# Shaping a nanobody against a fungal rhodanese domain

The starting design was a nanobody modelled with its CDR3 loop along an exposed strand of the target and its CDR1 and CDR2 loops against a nearby helix. The target was a rhodanese domain-containing protein from Hypocreomycetidae. All structures and effects described here came from computational prediction, and none was measured.

Target sequence: MMKEDESVAGKDYLLIDLRRTDHQGGTIRGSINLPAQSLYPALPTVYNMIKAAGIRRVIWYCSSSRGRGTRAACWFSDYLEEKGDTSTQSLILLDGIKGWAKGGAEYVECIDDYDHAYWESQ

Starting nanobody: QVQLVESGGGLVQAGGSLRLSCAASRRGYDIYEMAWFRQAPGKEREFVAKIRWRSGSTTYGDSVKGRFTISRDNAEYLVYLQMDSLKPEDTAVYYCAAGQQVVYLGRLIEFQYWGQGTQVTVSS

Here is the predicted structure of the unmutated complex.
Amino acid sequence: MMKEDESVAGKDYLLIDLRRTDHQGGTIRGSINLPAQSLYPALPTVYNMIKAAGIRRVIWYCSSSRGRGTRAACWFSDYLEEKGDTSTQSLILLDGIKGWAKGGAEYVECIDDYDHAYWESQ
Amino acid sequence: QVQLVESGGGLVQAGGSLRLSCAASRRGYDIYEMAWFRQAPGKEREFVAKIRWRSGSTTYGDSVKGRFTISRDNAEYLVYLQMDSLKPEDTAVYYCAAGQQVVYLGRLIEFQYWGQGTQVTVSS
Repeated sequence: MMKEDESVAGKDYLLIDLRRTDHQGGTIRGSINLPAQSLYPALPTVYNMIKAAGIRRVIWYCSSSRGRGTRAACWFSDYLEEKGDTSTQSLILLDGIKGWAKGGAEYVECIDDYDHAYWESQ
Repeated sequence: QVQLVESGGGLVQAGGSLRLSCAASRRGYDIYEMAWFRQAPGKEREFVAKIRWRSGSTTYGDSVKGRFTISRDNAEYLVYLQMDSLKPEDTAVYYCAAGQQVVYLGRLIEFQYWGQGTQVTVSS
């Protein structure tokens, strides 16, 4: 879905990078950075934005998506349910940007400001 | 490595009731929802019911709404499907599923874990 020709970040899906000081190695193309520590109070605004834009999929990630990514996805899922919204999906990018960076050249080329030395040391 | 084990399937007369159970082998942060699906011979797999683990909120397929009830036991990591007013059309293999919806390398994956299924047969 993210790699399809007609799938556009900010139009067909919203990709949210939850990293703060650990955002090294670059960013997945089309991400917006919304650090996890400020996310919970902003969830209503995020919801209003995606509904106004007609976006049906929100994808959350951090470095590995085992902590912040999971919490963000669950928080937004709870909010969607509270609003009675059944058309919007709250999704985790499994293994985060680390998993993406390990996906091979096709995925690496979609990392903006890719830092080769950083990923070699990981 | 979460393993799901269904139980409680069997033969029941139309109009009867049956209760299915699904046990998860371990506690895990990646179990956000648990669900039941079913598949009759020659048909596509059909969503039956799901429950969100933290809130307890439930969703049902149109064909079972009002007759089936999904519930949970958080302490034992168990999910139940109470099936009332059973019809021959409910005959199927019932599968338990669990996890969070994820995207992996740009591909959508709905549920990470699946059980082997338990047969429910409703006779007329």

Residues are numbered sequentially along each chain, without an antibody numbering scheme. In CDR3, Q101 and V103 paired their backbones with target I92 and L94, while V103 also packed against target I59, L91 and L93. The loop tip reached the target's N-terminus and its Y107. On the helix, the nanobody's Y32, R52 and S57 met a face bearing target C74, S77, D78 and E81.

Each round altered the working design, the best one so far, and was judged against it. Replacements always refer to the nanobody.

## The strand and the neighbouring helix

Round 1 tested Q101I. This CDR3 glutamine packed on target L91 and shared backbone hydrogen bonding with target I92. The variant was predicted to bind less avidly than the working design and was dropped. It had no reliable pose, so contacts could not explain the loss.

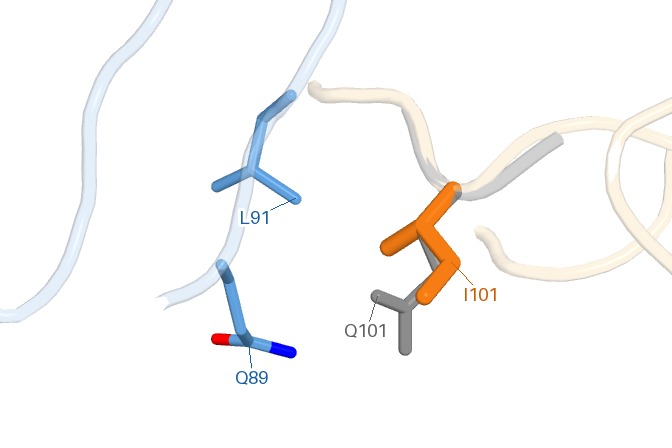
Q101I beside target Q89 and L91, with the old side chain gray, the new one orange and target residues blue. These views use one predicted model apiece and draw its polar contacts as dashes; the text goes by what most predictions agree on, which may be fewer bonds.

Round 2 made W53T in CDR2, where the tryptophan had no consistent contact with the target. The variant performed on par with the working design in the predictions and was not kept. Threonine made no steady contact either, suggesting that the large ring had contributed little.

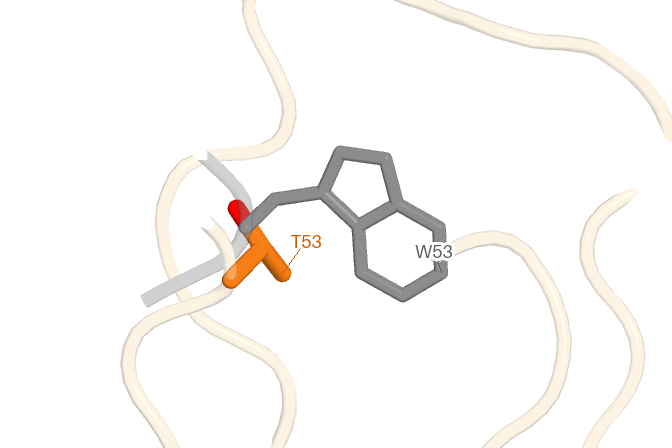
W53T, with no target residue near enough to draw.

Round 3 introduced Y32N in CDR1. The tyrosine lay against target C74 and S77 and hydrogen-bonded to target D78. The replacement left predicted binding as it was, and tyrosine stayed. Asparagine retained only the C74 contact, and CDR3 lost contacts with target I59 and M2. However, the nanobody's Y29 reached target R71 and its R52 gained a hydrogen bond to target S77, which may have compensated.

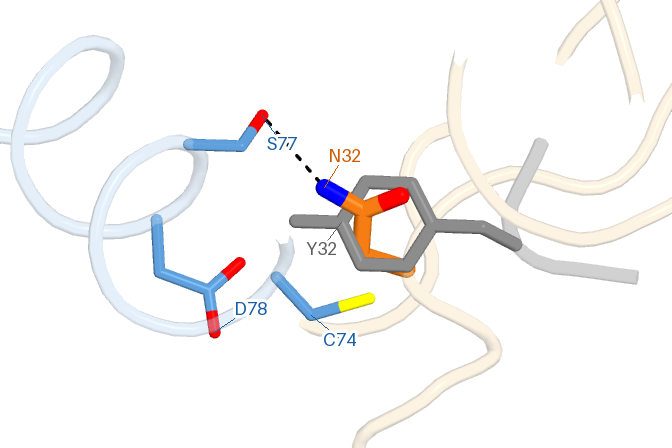
Y32N beside target C74, S77 and D78.

Round 4 combined V103R+Y104D. The valine sat on target I59, L91 and L93 within the backbone pairing, and the tyrosine rested on target L94. In terms of predicted binding, the pair was a step backward and was discarded. No dependable pose emerged. Placing charges against nonpolar side chains probably cost hydration without supplying a partner, although neither replacement could be blamed individually.

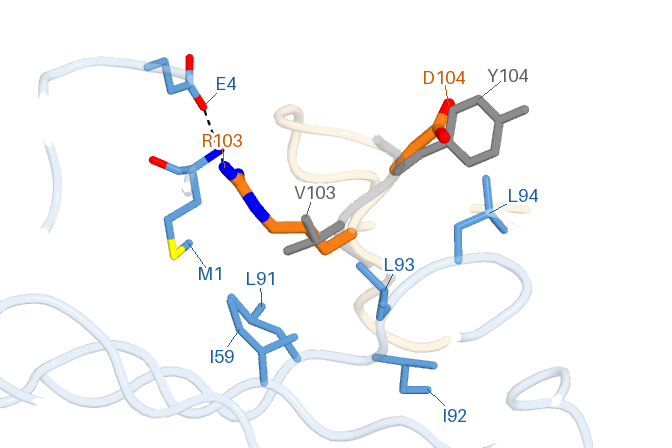
V103R+Y104D among target residues including I59, L91, L93 and L94.

Round 5 tried L108Y, replacing a CDR3 leucine that packed on target L91. The variant was expected to bind about as well as the working design, which was retained. Its placement was uncertain, leaving open how the larger ring would fit.

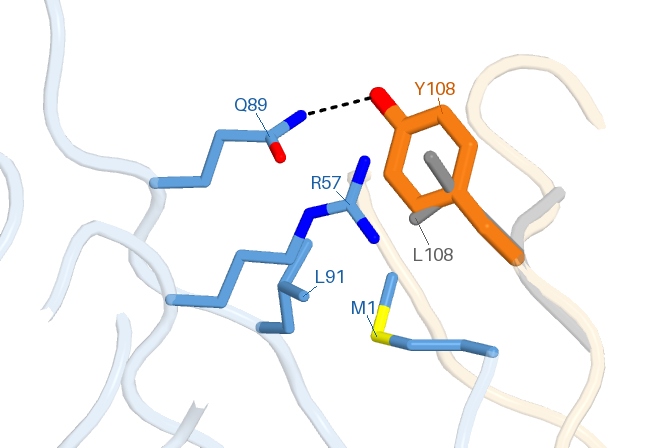
L108Y near target M1, R57, Q89 and L91.

## The CDR3 tip and the interface margins

Round 6 made G106S at the loop tip, where glycine formed backbone hydrogen bonds with target M1 and M2. The variant performed comparably to the working design in the model and was set aside. Serine kept the M1 bond, lost the M2 bond, and both packed on target K3 and bonded to its backbone. The target's N-terminus seemed able to accommodate a small side chain by trading contacts.

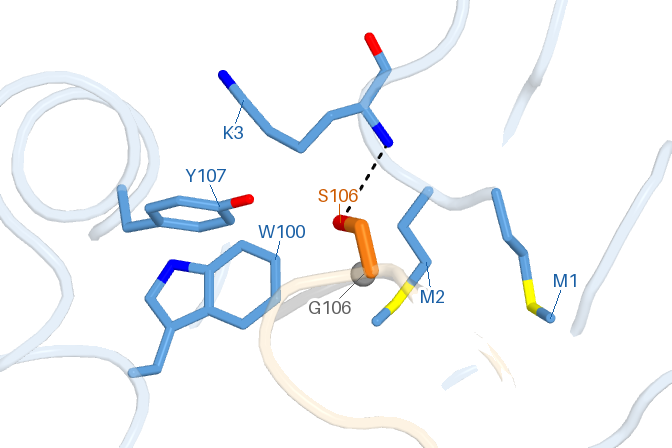
G106S near target M1, M2 and K3.

Round 7 tested R52Y in CDR2. The arginine formed salt bridges with target D78 and E81, packed on S77 and E81, and bonded to the S77 backbone. The replacement left computed binding essentially unchanged, so arginine remained. Tyrosine merely packed on target E81, while the nanobody's Y29 gained contact with target T70 and its Q101 lost contact with target L91. The salt bridges may have been worth little, as often happens when water competes for the charges.

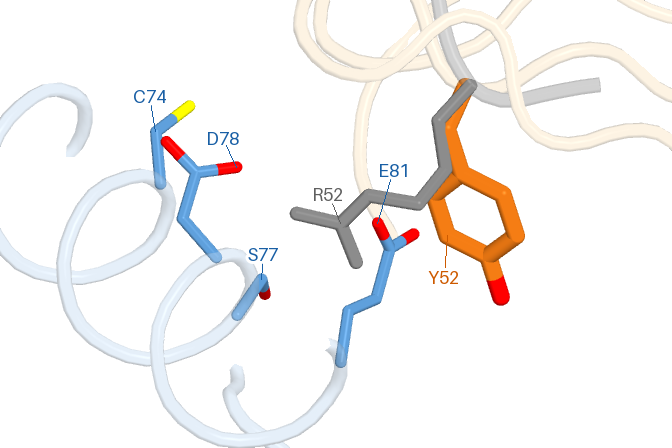
R52Y beside target C74, S77, D78 and E81.

Round 8 introduced F111Y, at a CDR3 position with no lasting target contact. For predicted binding, this was neither a gain nor a loss, and it was not adopted. Tyrosine also made no steady contact, so its added hydroxyl apparently found no partner on the target.

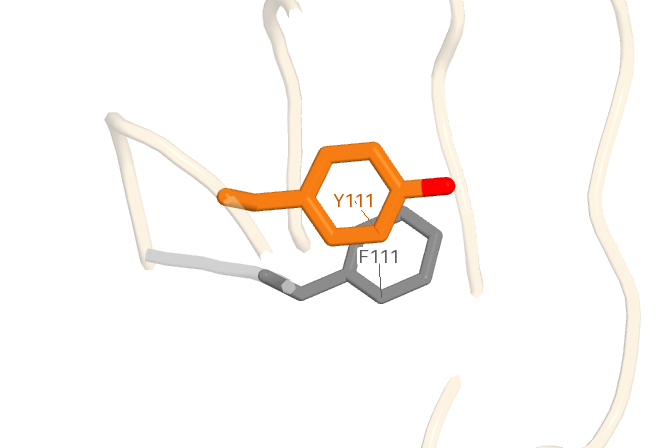
F111Y, with no target residue within drawing range.

Round 9 paired Y29A+L105Y. The CDR1 tyrosine only grazed target T70, whereas the CDR3 leucine packed on target Y107 and hydrogen-bonded to it through its own backbone. The variant was predicted to bind about as well as the working design and was not carried forward. Without a trustworthy pose, two harmless replacements could not be distinguished from two that cancelled.

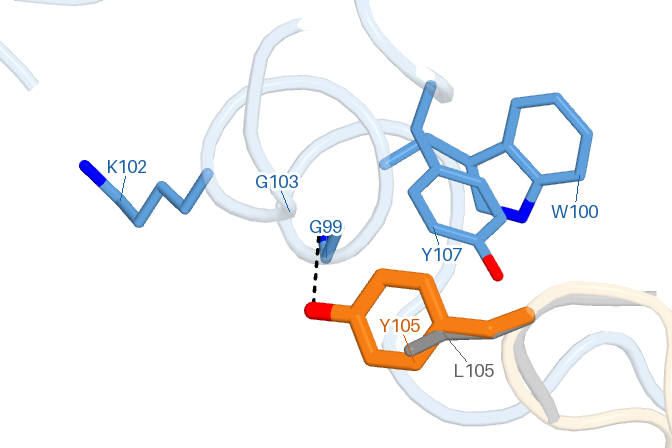
L105Y near target G99, W100, K102, G103 and Y107.

Round 10 made L105P, replacing the same leucine that lay against target Y107. The variant performed worse than the working design in the predictions and was rejected. The model could not place it with confidence. Proline restricts backbone angles and lacks an amide hydrogen, so it may have disturbed the shape or bonding of the tip.

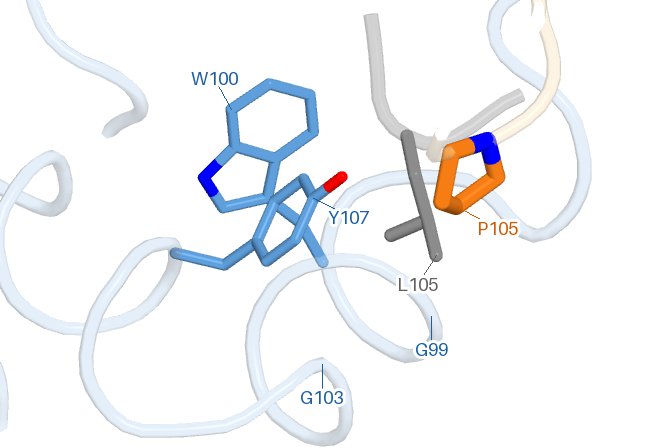
L105P near target G99, W100, G103 and Y107.

## The acidic helix end and the base of CDR3

Round 11 combined W53T+S55L in CDR2. The tryptophan had no steady contact, and the serine just brushed target E81. Together the replacements strengthened predicted binding, and both entered the working design. Threonine still made no consistent contact, but leucine packed on target D78 and E81. Since W53T alone had been neutral, S55L was the likelier source of the gain. Acidic side chains have nonpolar carbons beneath their charged ends, and a leucine can rest against these.

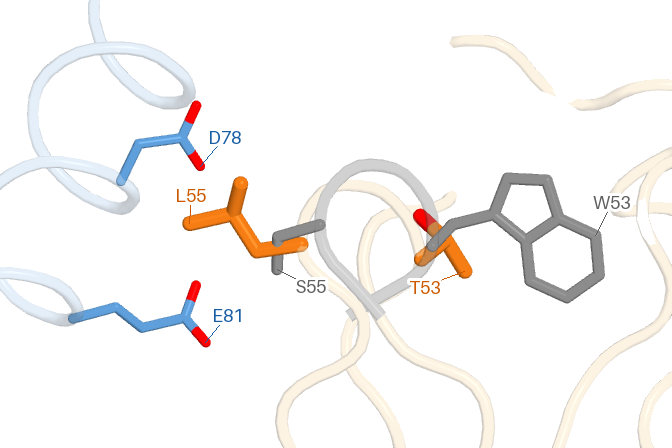
W53T+S55L beside target D78 and E81.

Round 12 tested Q100P, where the CDR3 glutamine packed on target I92. In terms of predicted binding, this was a large improvement, and it was kept. Proline preserved the I92 contact. The nanobody's Y32 gained a hydrogen bond to the target S90 backbone and its Y29 packed on target T70 and R71, although its R54 lost a salt bridge to target D78. Proline may have stiffened the entry to the paired strand, reducing the cost of ordering it on binding.

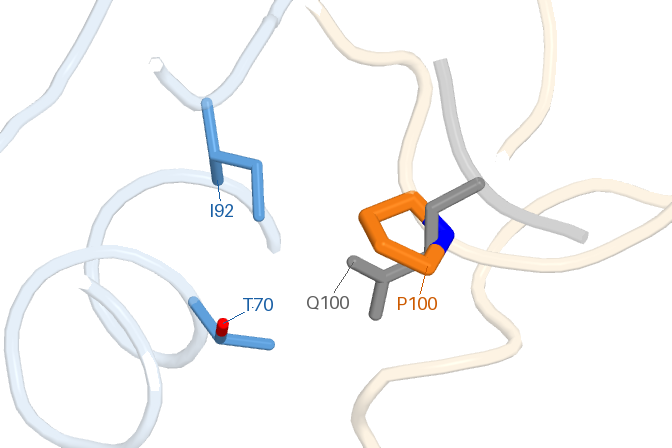
Q100P beside target T70 and I92.

Round 13 made R54K in CDR2. The arginine packed on target D78 and E82 and formed a salt bridge with E82. The variant was expected to bind about as avidly as the working design, so arginine stayed. Lysine lost the packing on E82 but kept the salt bridge and the D78 contact, suggesting that either long, positive side chain could serve.

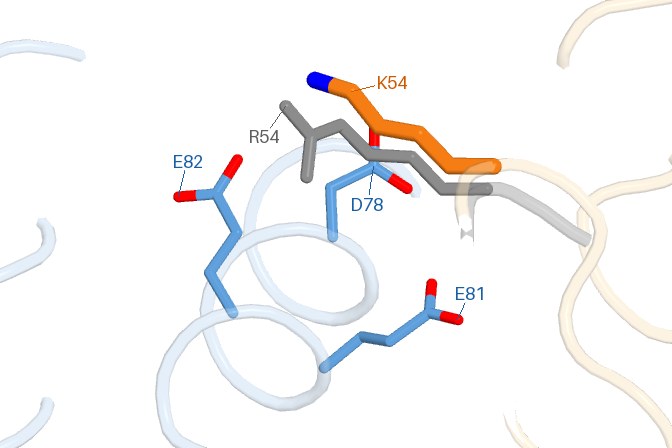
R54K beside target D78, E81 and E82.

Round 14 introduced D30H in CDR1, where aspartate lightly touched target T70. The variant performed worse than the working design in the model and was dropped. Histidine packed on T70, but the nanobody's V102 lost contact with target I92. The larger side chain may have shifted the fit, and it also removed a negative charge from the vicinity of target R71.

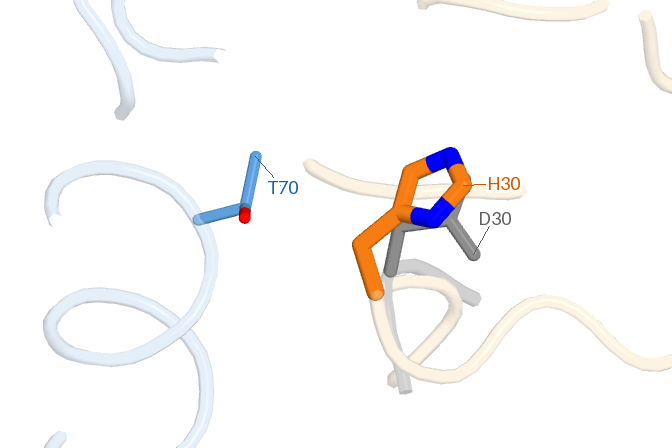
D30H beside target T70.

Round 15 applied Q101I to the current working design. Here the glutamine hydrogen-bonded to target Q89, besides packing on L91 and pairing with the I92 backbone. The replacement strengthened predicted binding and was carried forward. Isoleucine kept the L91 and I92 interactions and gave up the Q89 bond. Elsewhere, the nanobody's R54 gained a backbone hydrogen bond to target E81, while its Y29 lost packing on target T70 and R71 and its R52 lost a bond to the target T88 backbone.

Isoleucine favors strand conformations and suits a leucine neighbour, yet the same replacement had lowered predicted binding in round 1. Its benefit therefore seemed to depend on the intervening changes, perhaps the adjacent proline.

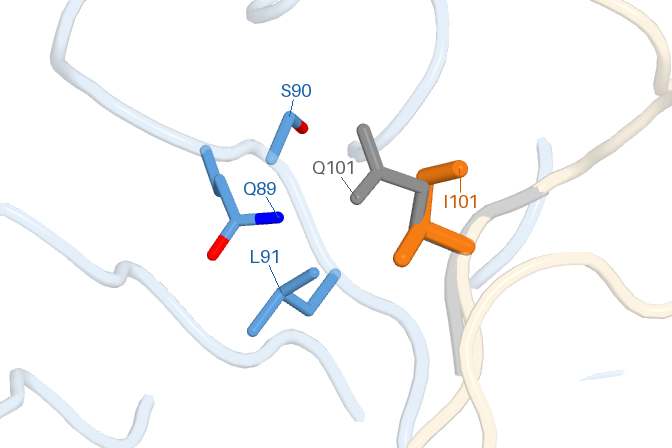
Q101I beside target Q89, S90 and L91.

## The helix face and the flanking loops

Round 16 tested P100F, replacing the proline that rested on target I92. For predicted binding, this was a large step backward, and proline was retained. Phenylalanine touched more of the target, including A73, C74, S90 and I92. However, the nanobody's Y32 lost its packing on target A73 and its bond to the S90 backbone, bonding to target S77 instead. The ring probably crowded Y32 while also removing the constraint that proline had provided.

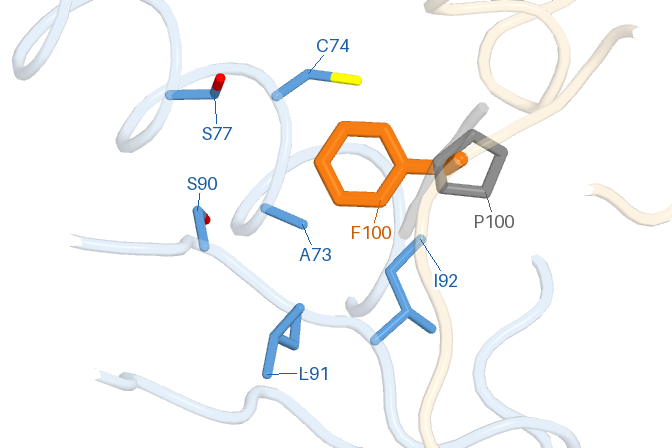
P100F among target residues including A73, C74, S90 and I92.

Round 17 made D30R, where the aspartate skimmed target T70 and C74. The variant was predicted to bind less avidly than the working design and was discarded. Arginine packed on target T70 and R71, bringing like charges close together. Repulsion plausibly contributed, but histidine had also fared worse, so added bulk or loss of the negative charge could explain both results.

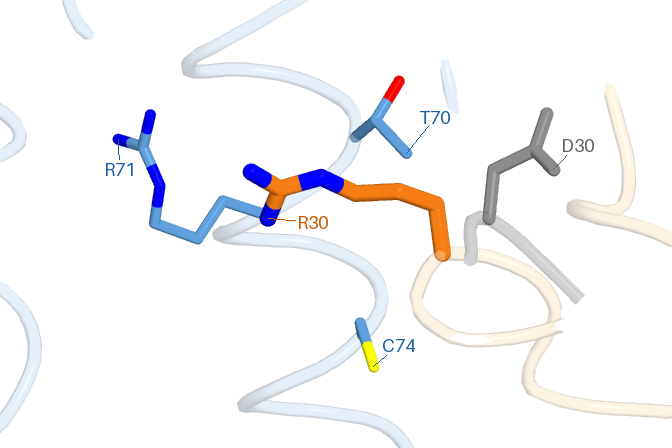
D30R beside target T70, R71 and C74.

Round 18 combined L55Y+L105I. The CDR2 leucine packed on target E81 and E82, the CDR3 leucine packed on target G103 and Y107, and their backbones bonded to E81 and Y107, respectively. The variant performed worse than the working design in the predictions and was not kept.

Tyrosine preserved the contacts at position 55, but the nanobody's R54 lost its salt bridge to target E82. Isoleucine packed on target G99, W100 and Y107, while the backbone bond to Y107 passed to the nanobody's G106, which lost its bonds to target M1 and M2. Either disturbance might have caused the decline, and neither replacement was tested alone.

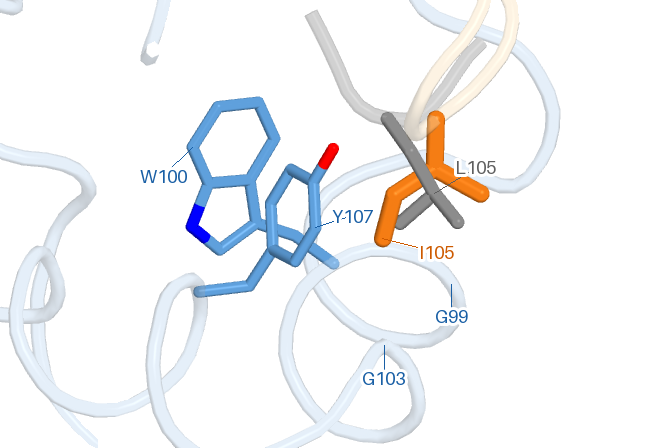
L105I near target G99, W100, G103 and Y107.

## What the target wants from a binder

The best design carried W53T+S55L+Q100P+Q101I. It had a confidently modelled interface and was predicted to bind far better than the starting nanobody.

Final nanobody: QVQLVESGGGLVQAGGSLRLSCAASRRGYDIYEMAWFRQAPGKEREFVAKIRTRLGSTTYGDSVKGRFTISRDNAEYLVYLQMDSLKPEDTAVYYCAAGPIVVYLGRLIEFQYWGQGTQVTVSS

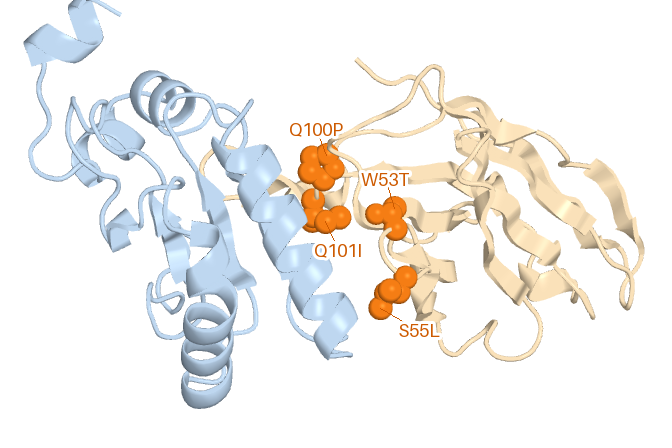
The final complex, with the target pale blue, the nanobody pale orange and side chains changed from the start as orange spheres.

The predictions favored a CDR3 that paired its backbone with target I92 and L94 and covered the surrounding nonpolar surface. Proline suited nanobody position 100, and isoleucine suited 101 once the other retained replacements were present. V102, V103, Y104 and L108 completed this cover. At the tip, L105 lay against target Y107, with glycine or serine at 106 meeting the target's N-terminus.

Along the helix, the predictions favored leucine at nanobody position 55 against target E81 and E82, accepted arginine or lysine at 54, and preferred aspartate at 30 to either larger residue tried. Positions 32 and 52 made many contacts but tolerated replacement in the starting design, while 53 and 111 appeared to matter little.

The predictions argued against phenylalanine at 100, proline at 105, histidine or arginine at 30, charges introduced together at 103 and 104, and the pairing L55Y+L105I. Overall, they favored side chains that preserved the backbone pairing and the fit of neighbouring residues over those that simply touched more of the target.